The target is a transcriptional regulator with an XRE-family HTH domain, from Bacillales.

Target sequence: MSEFGSYIKQIRESKRMTLNQVALYSEISSAQLSRIENGKRGVPKADTIRKIANALRHDYKDLMRVAGYIDGVDVSKKESFDPLTEIQKLANNLGIEDLSFFDIEEWKNLSKEDFEDIKNHFEYIAYRAKQRKKGK

Starting binder: SDEEEVRRYQRRVDRLLREAEANGDFSDETMQRIYRALFFFLAAILRYKRRRRRRRRRRGGGSSQ

All structures and binding effects here are predictions from computer-built interfaces, not measurements.

## Round 1

The binder receives L17→F in its first helix and K49→R in its second. The starting design has no reliable placement on the target, so neither old residue has known partners. With both edits, binding would probably improve, and this variant becomes the current lead.

F17 rests against target I125, R128 and A129, while R49 forms a salt bridge with target D114. The larger ring may help anchor the first helix, though the edits are not tested separately.

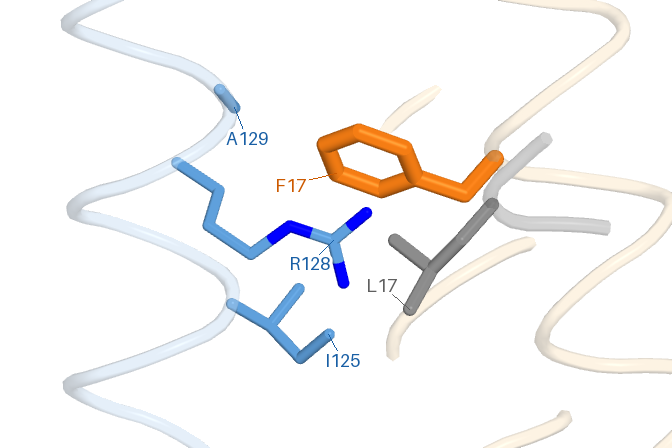
L17→F beside target I125, R128 and A129, with the old side chain gray, the new one orange and target residues blue. The close-ups each come from a single predicted structure, whose polar contacts are dashed; the description keeps to bonds found in a majority of the models.

## Round 2

F26→E changes a binder loop residue lying against target A129, R132 and K133. L42→K changes a second-helix residue touching target I118, H121 and F122. According to the prediction, the variant binds far worse than the current lead.

It has no convincing docked position. Both edits put charge where nonpolar side chains met the target, which is probably costly.

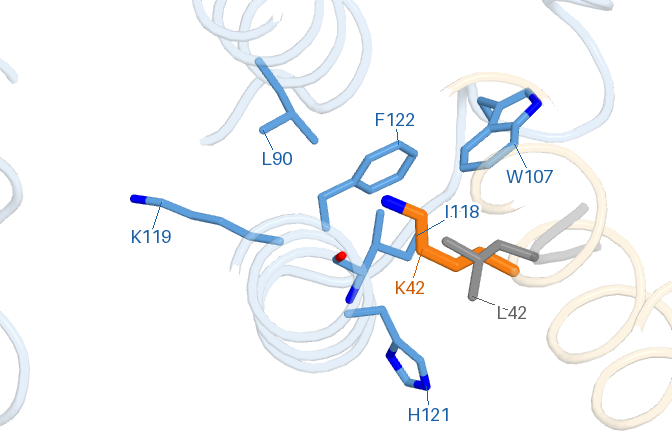
An overlay of L42→K near target I118, H121 and F122.

## Round 3

E21→K reverses the first-helix charge that pairs with target R132. Q32→M replaces a second-helix residue that touches target I96 and hydrogen-bonds to the backbone of G95. The expected result is much weaker binding.

No dependable complex emerges. Lysine could repel the arginine, and methionine cannot donate glutamine's side-chain hydrogen bond.

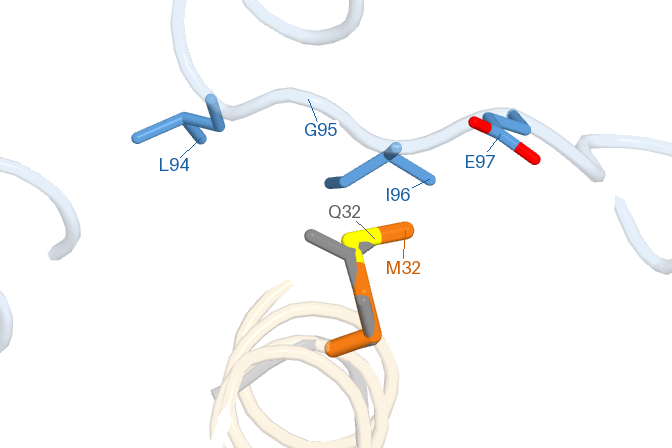
An overlay of Q32→M near target G95 and I96.

## Round 4

F17→I, E21→D and F26→Y alter binder residues that together cover target I125, R128, A129, R132 and K133. For predicted binding, the combination is strongly detrimental.

The binder's placement becomes uncertain. These edits look mild, but losing a ring, shortening an acid and adding a hydroxyl may be too much for one patch.

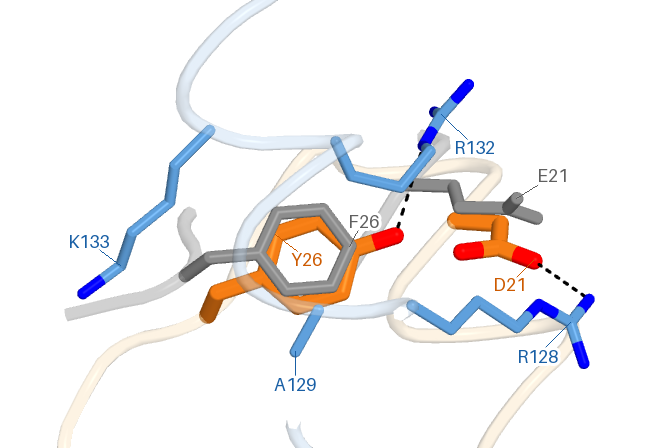
F26→Y and E21→D beside target R128, A129, R132 and K133.

## Round 5

F26→Y returns in the loop, joined by R36→T and R47→N in the second helix. Binder R36 leans on target F101, and R47 forms a salt bridge with target E106. This form is predicted to perform far worse than the current lead.

Again the binder finds no clear seat. Threonine and asparagine lack arginine's reach and charge, and neither favors a helix, so the tyrosine need not be responsible.

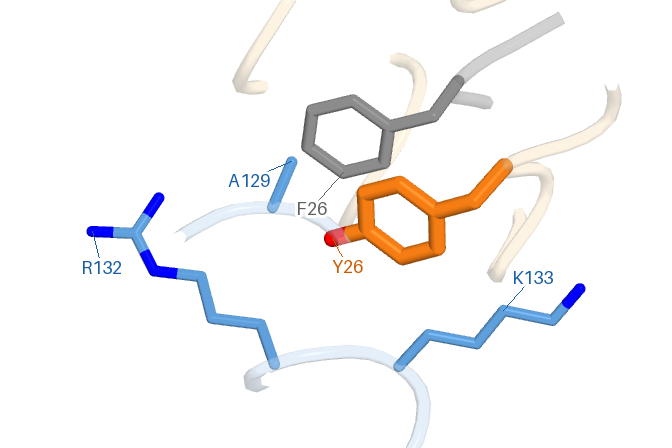
F26→Y beside target A129, R132 and K133.

## Round 6

Q32→T, F40→S and R47→H all fall in the binder's second helix. The old residues meet target G95 and I96, F101, and E106, respectively. With these edits, binding would probably be badly compromised.

The model offers no trustworthy arrangement. Shorter side chains and a mostly neutral histidine plausibly weaken several attachment points at once.

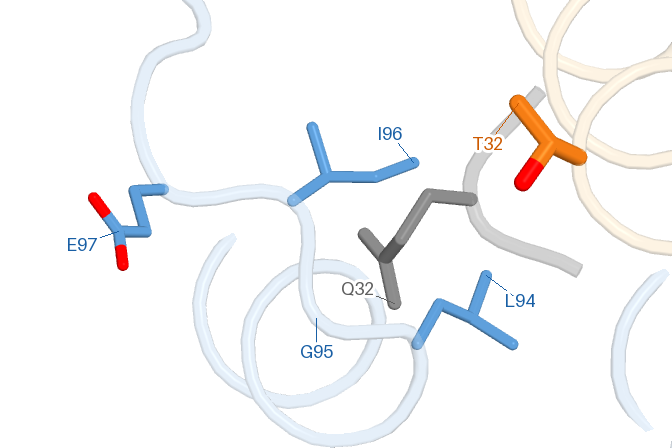
Q32→T near target L94, G95, I96 and E97.

## Round 7

R36→A and R47→I replace the binder arginines facing target F101 and E106. By the prediction, this variant binds much worse than the current lead.

Its position on the target is unresolved. Alanine offers the ring little surface, and isoleucine cannot pair with an acid. Position 47 is a recurring suspect, though it never changes alone.

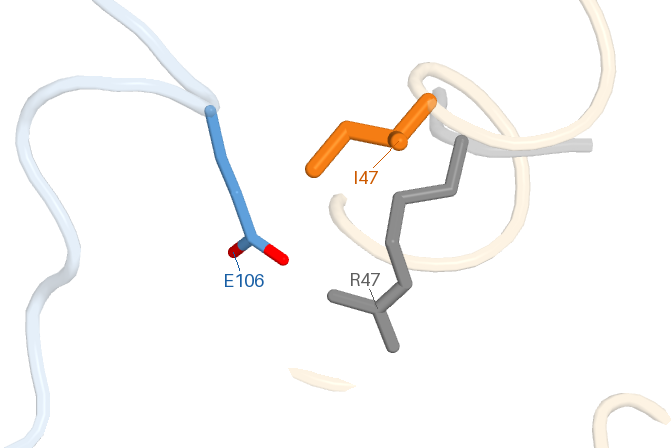
An overlay of R47→I near target E106.

## Round 8

A43→E and R53→E add acids to the binder's second helix. A43 sits against target W107, and R53 only grazes target D114. The pair produces weaker predicted binding.

E43 hydrogen-bonds to target W107 and the backbone of D103, while E53 has no lasting partner. Binder R50 gains a salt bridge to target E106, but Q32 and L46 lose contacts. Placing an acid beside target D103 and E106 may cost more than the new bonds repay.

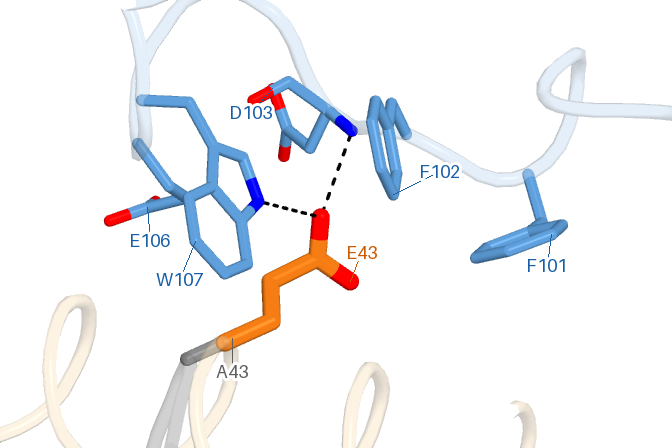
A43→E among target D103, E106 and W107.

## Round 9

F17→W enlarges the binder ring on target I125, R128 and A129. F39→H changes a second-helix residue nestled among target I87, I96, F101, W107 and F122. The edits are predicted to be detrimental.

W17 loses target I125. H39 hydrogen-bonds to target W107 and the F101 backbone but leaves I87, I96 and F122, and neighboring binder residues lose contacts too. This greasy pocket probably rewards being filled more than it rewards hydrogen bonds.

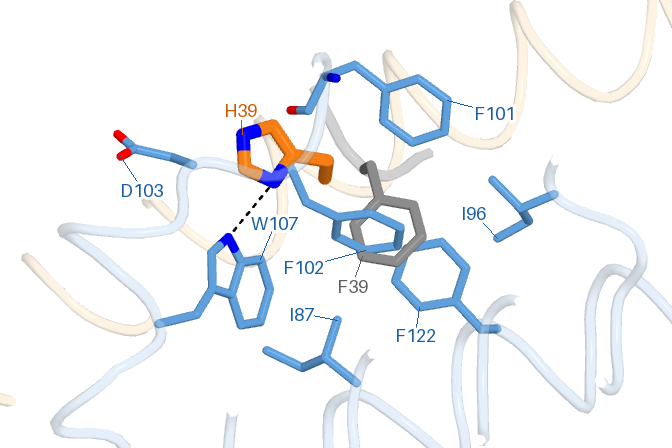
F39→H among target I87, I96, F101, W107 and F122.

## Round 10

The edits are N23→R, F41→Y and L42→H. Binder N23 and F41 have no persistent target partners, while L42 touches target I118, H121 and F122. This form is expected to outperform the current lead, and it takes over.

R23 stays free of the target. Y41 and binder L38 now reach target H121, and H42 hydrogen-bonds to it, keeping I118 and trading F122 for W107. Closer engagement of H121 may explain the gain. Unlike the earlier lysine, histidine can supply a polar bond without bringing a charge.

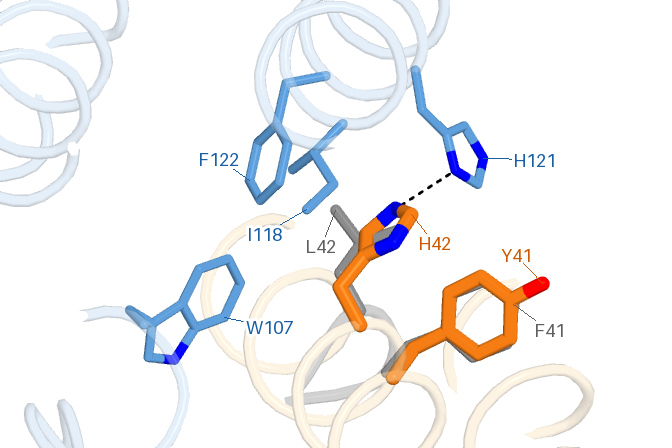
L42→H and F41→Y beside target W107, I118, H121 and F122.

## Round 11

R36→A shortens the binder side chain on target F101, and Y41→W enlarges the one on target H121. Together they would probably compromise binding.

W41 still meets the histidine, but A36 hardly reaches the phenylalanine. Lost coverage of F101 is a plausible cause, although the missing tyrosine hydroxyl or extra ring bulk could also matter.

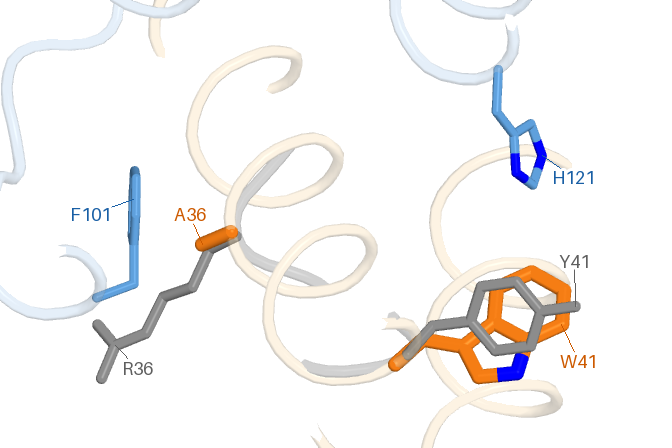
R36→A and Y41→W with target F101 and H121.

## Round 12

Y35→D replaces a second-helix ring touching target L94, I96 and F122. F40→Y adds a hydroxyl to the binder ring on target F101. The prediction has this variant binding far worse than the current lead.

D35 loses target I96, and Y40 moves from F101 to F102. A short, charged side chain against nonpolar residues is the likelier problem.

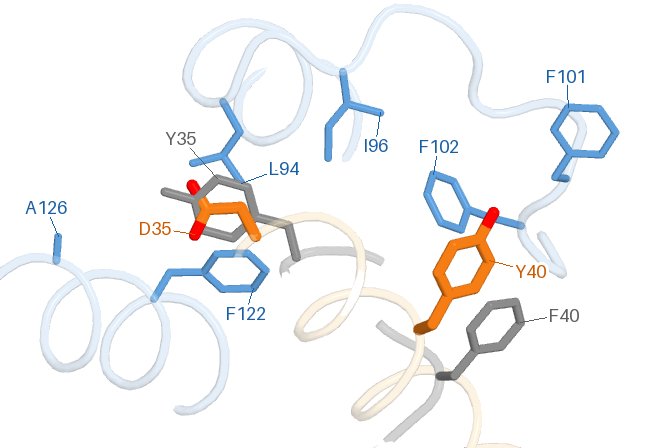
Y35→D and F40→Y near target L94, I96, F101, F102 and F122.

## Round 13

R49→K restores the binder's original lysine opposite target D114. G61→L changes a position near the binder's C-terminus with no regular target contact. The result is tighter predicted binding, and both edits enter the current lead.

K49 keeps the salt bridge, and L61 remains off the interface. The contacts do not explain the gain, but either basic residue can evidently pair with D114.

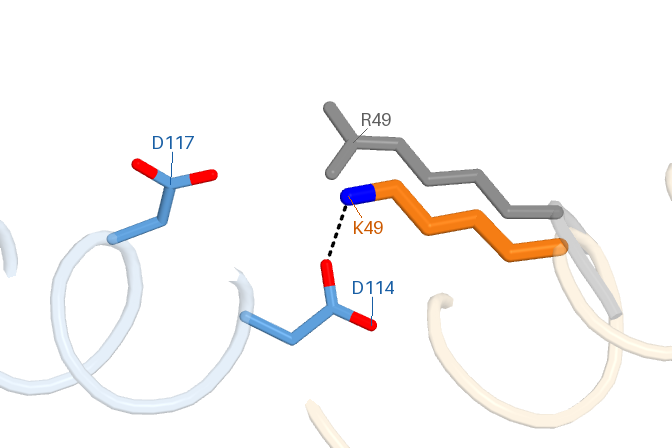
An overlay of R49→K near target D114 and D117.

## Round 14

I34→V trims a second-helix residue that just brushes target I125. L38→F enlarges a nearby binder residue set against target H121, F122 and I125. For modelled binding, the pair is highly detrimental.

Both keep their partners, yet binder Y41 loses target H121, F39 exchanges I87 for A91, and F26 loses its backbone hydrogen bond to K133. The bulkier ring may be wedging the interface out of alignment.

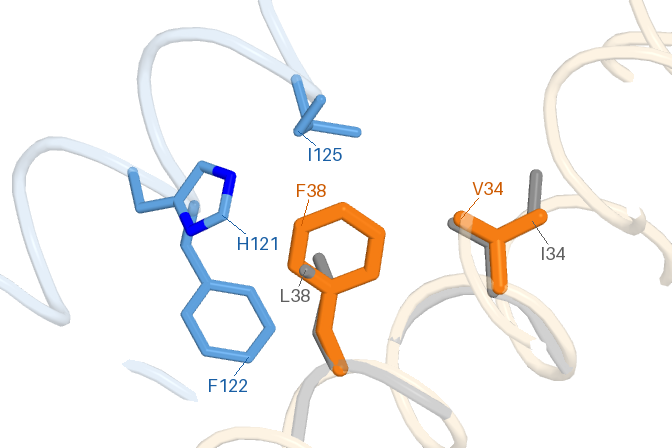
L38→F and I34→V beside target H121, F122 and I125.

## Round 15

Y35→Q changes the binder ring on target L94, I96 and F122, while R47→I changes the partner of target E106. This form is predicted to fall far short of the current lead.

Q35 loses target I96, and I47 touches E106 without a salt bridge. The binder shifts, gaining hydrogen bonds to the target backbone, but R36 and F39 leave F101 and K49 separates from D114. As with aspartate, a smaller polar residue at 35 seems a poor substitute for the ring.

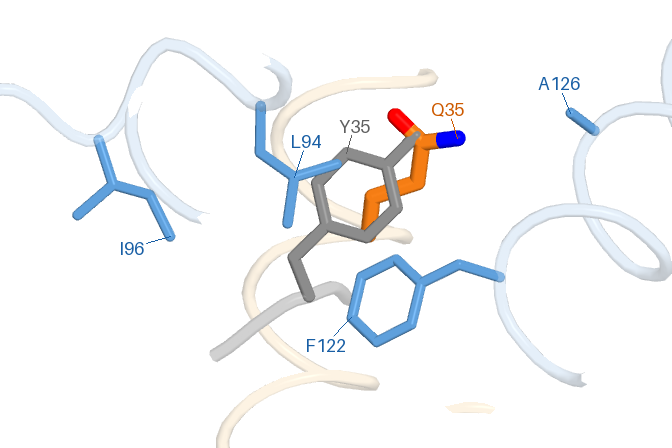
Y35→Q near target L94, I96, F122 and A126.

## Round 16

The binder takes L38→E, L46→R and L61→M. L38 meets target H121, F122 and I125, L46 meets W107 and L110, and L61 has no stable partner. Binding would probably suffer.

E38 and binder Y41 both lose target H121, and M61 stays clear. R46 keeps its partners and hydrogen-bonds to the target's E106 backbone, but R47 loses its salt bridge there. Charges seem ill suited to these leucine sites.

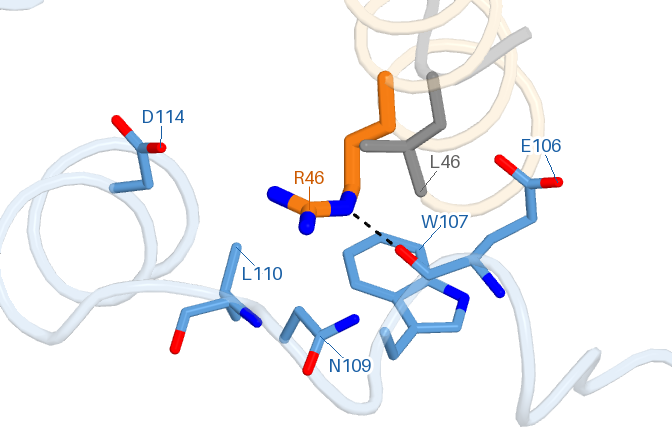
An overlay of L46→R near target E106, W107 and L110.

## Round 17

F26→L changes the binder's loop ring on target A129, R132 and K133. A43→M lengthens the binder residue facing target W107. According to the prediction, the variant binds worse than the current lead.

L26 keeps the same partners and M43 adds target E106. Binder E21 gains a salt bridge to target R128, while F39 loses F102. The cause is unclear, though both larger residues tried at 43 reach E106 without a net benefit, hinting at limited room.

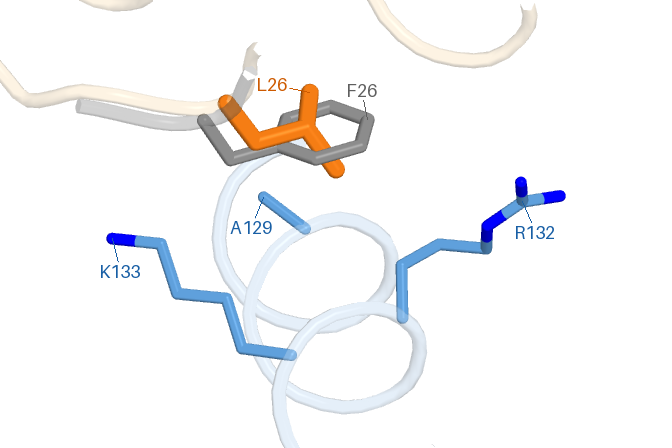
F26→L beside target A129, R132 and K133.

## What this target wants

The best design comes from round 13 and carries L17→F, N23→R, F41→Y, L42→H and G61→L. It has a confidently modelled interface and is predicted to bind far better than the start.

Final binder: SDEEEVRRYQRRVDRLFREAEARGDFSDETMQRIYRALFFYHAAILRYKRRRRRRRRRRGLGSSQ

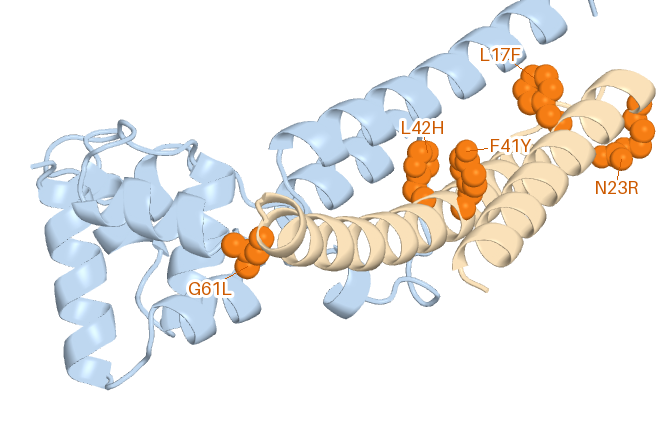
The final complex, with the target pale blue, the binder pale orange and side chains that differ from the start as orange spheres.

The predictions favor a nonpolar core along the binder's second helix. F39 fills the pocket around target I87, I96, F101, W107 and F122, flanked by aromatic Y35 and F40. Leucine suits 38 and 46, and a small alanine suits 43. Target H121 is best served by binder Y41 and H42, while the binder's F17 and F26 cover the target stretch from I125 to K133.

Around that core, the favored pairings are binder E21 with target R132, R47 with E106, and K49 with D114. Binder Q32 supplies a hydrogen bond to the target's G95 backbone, and the long R36 side chain covers F101.

Because edits always come in groups, these preferences are inferences. The predictions argue against charges in the core, extra bulk at 38 or 43, smaller polar residues at 35 or 39, and giving up the salt bridges.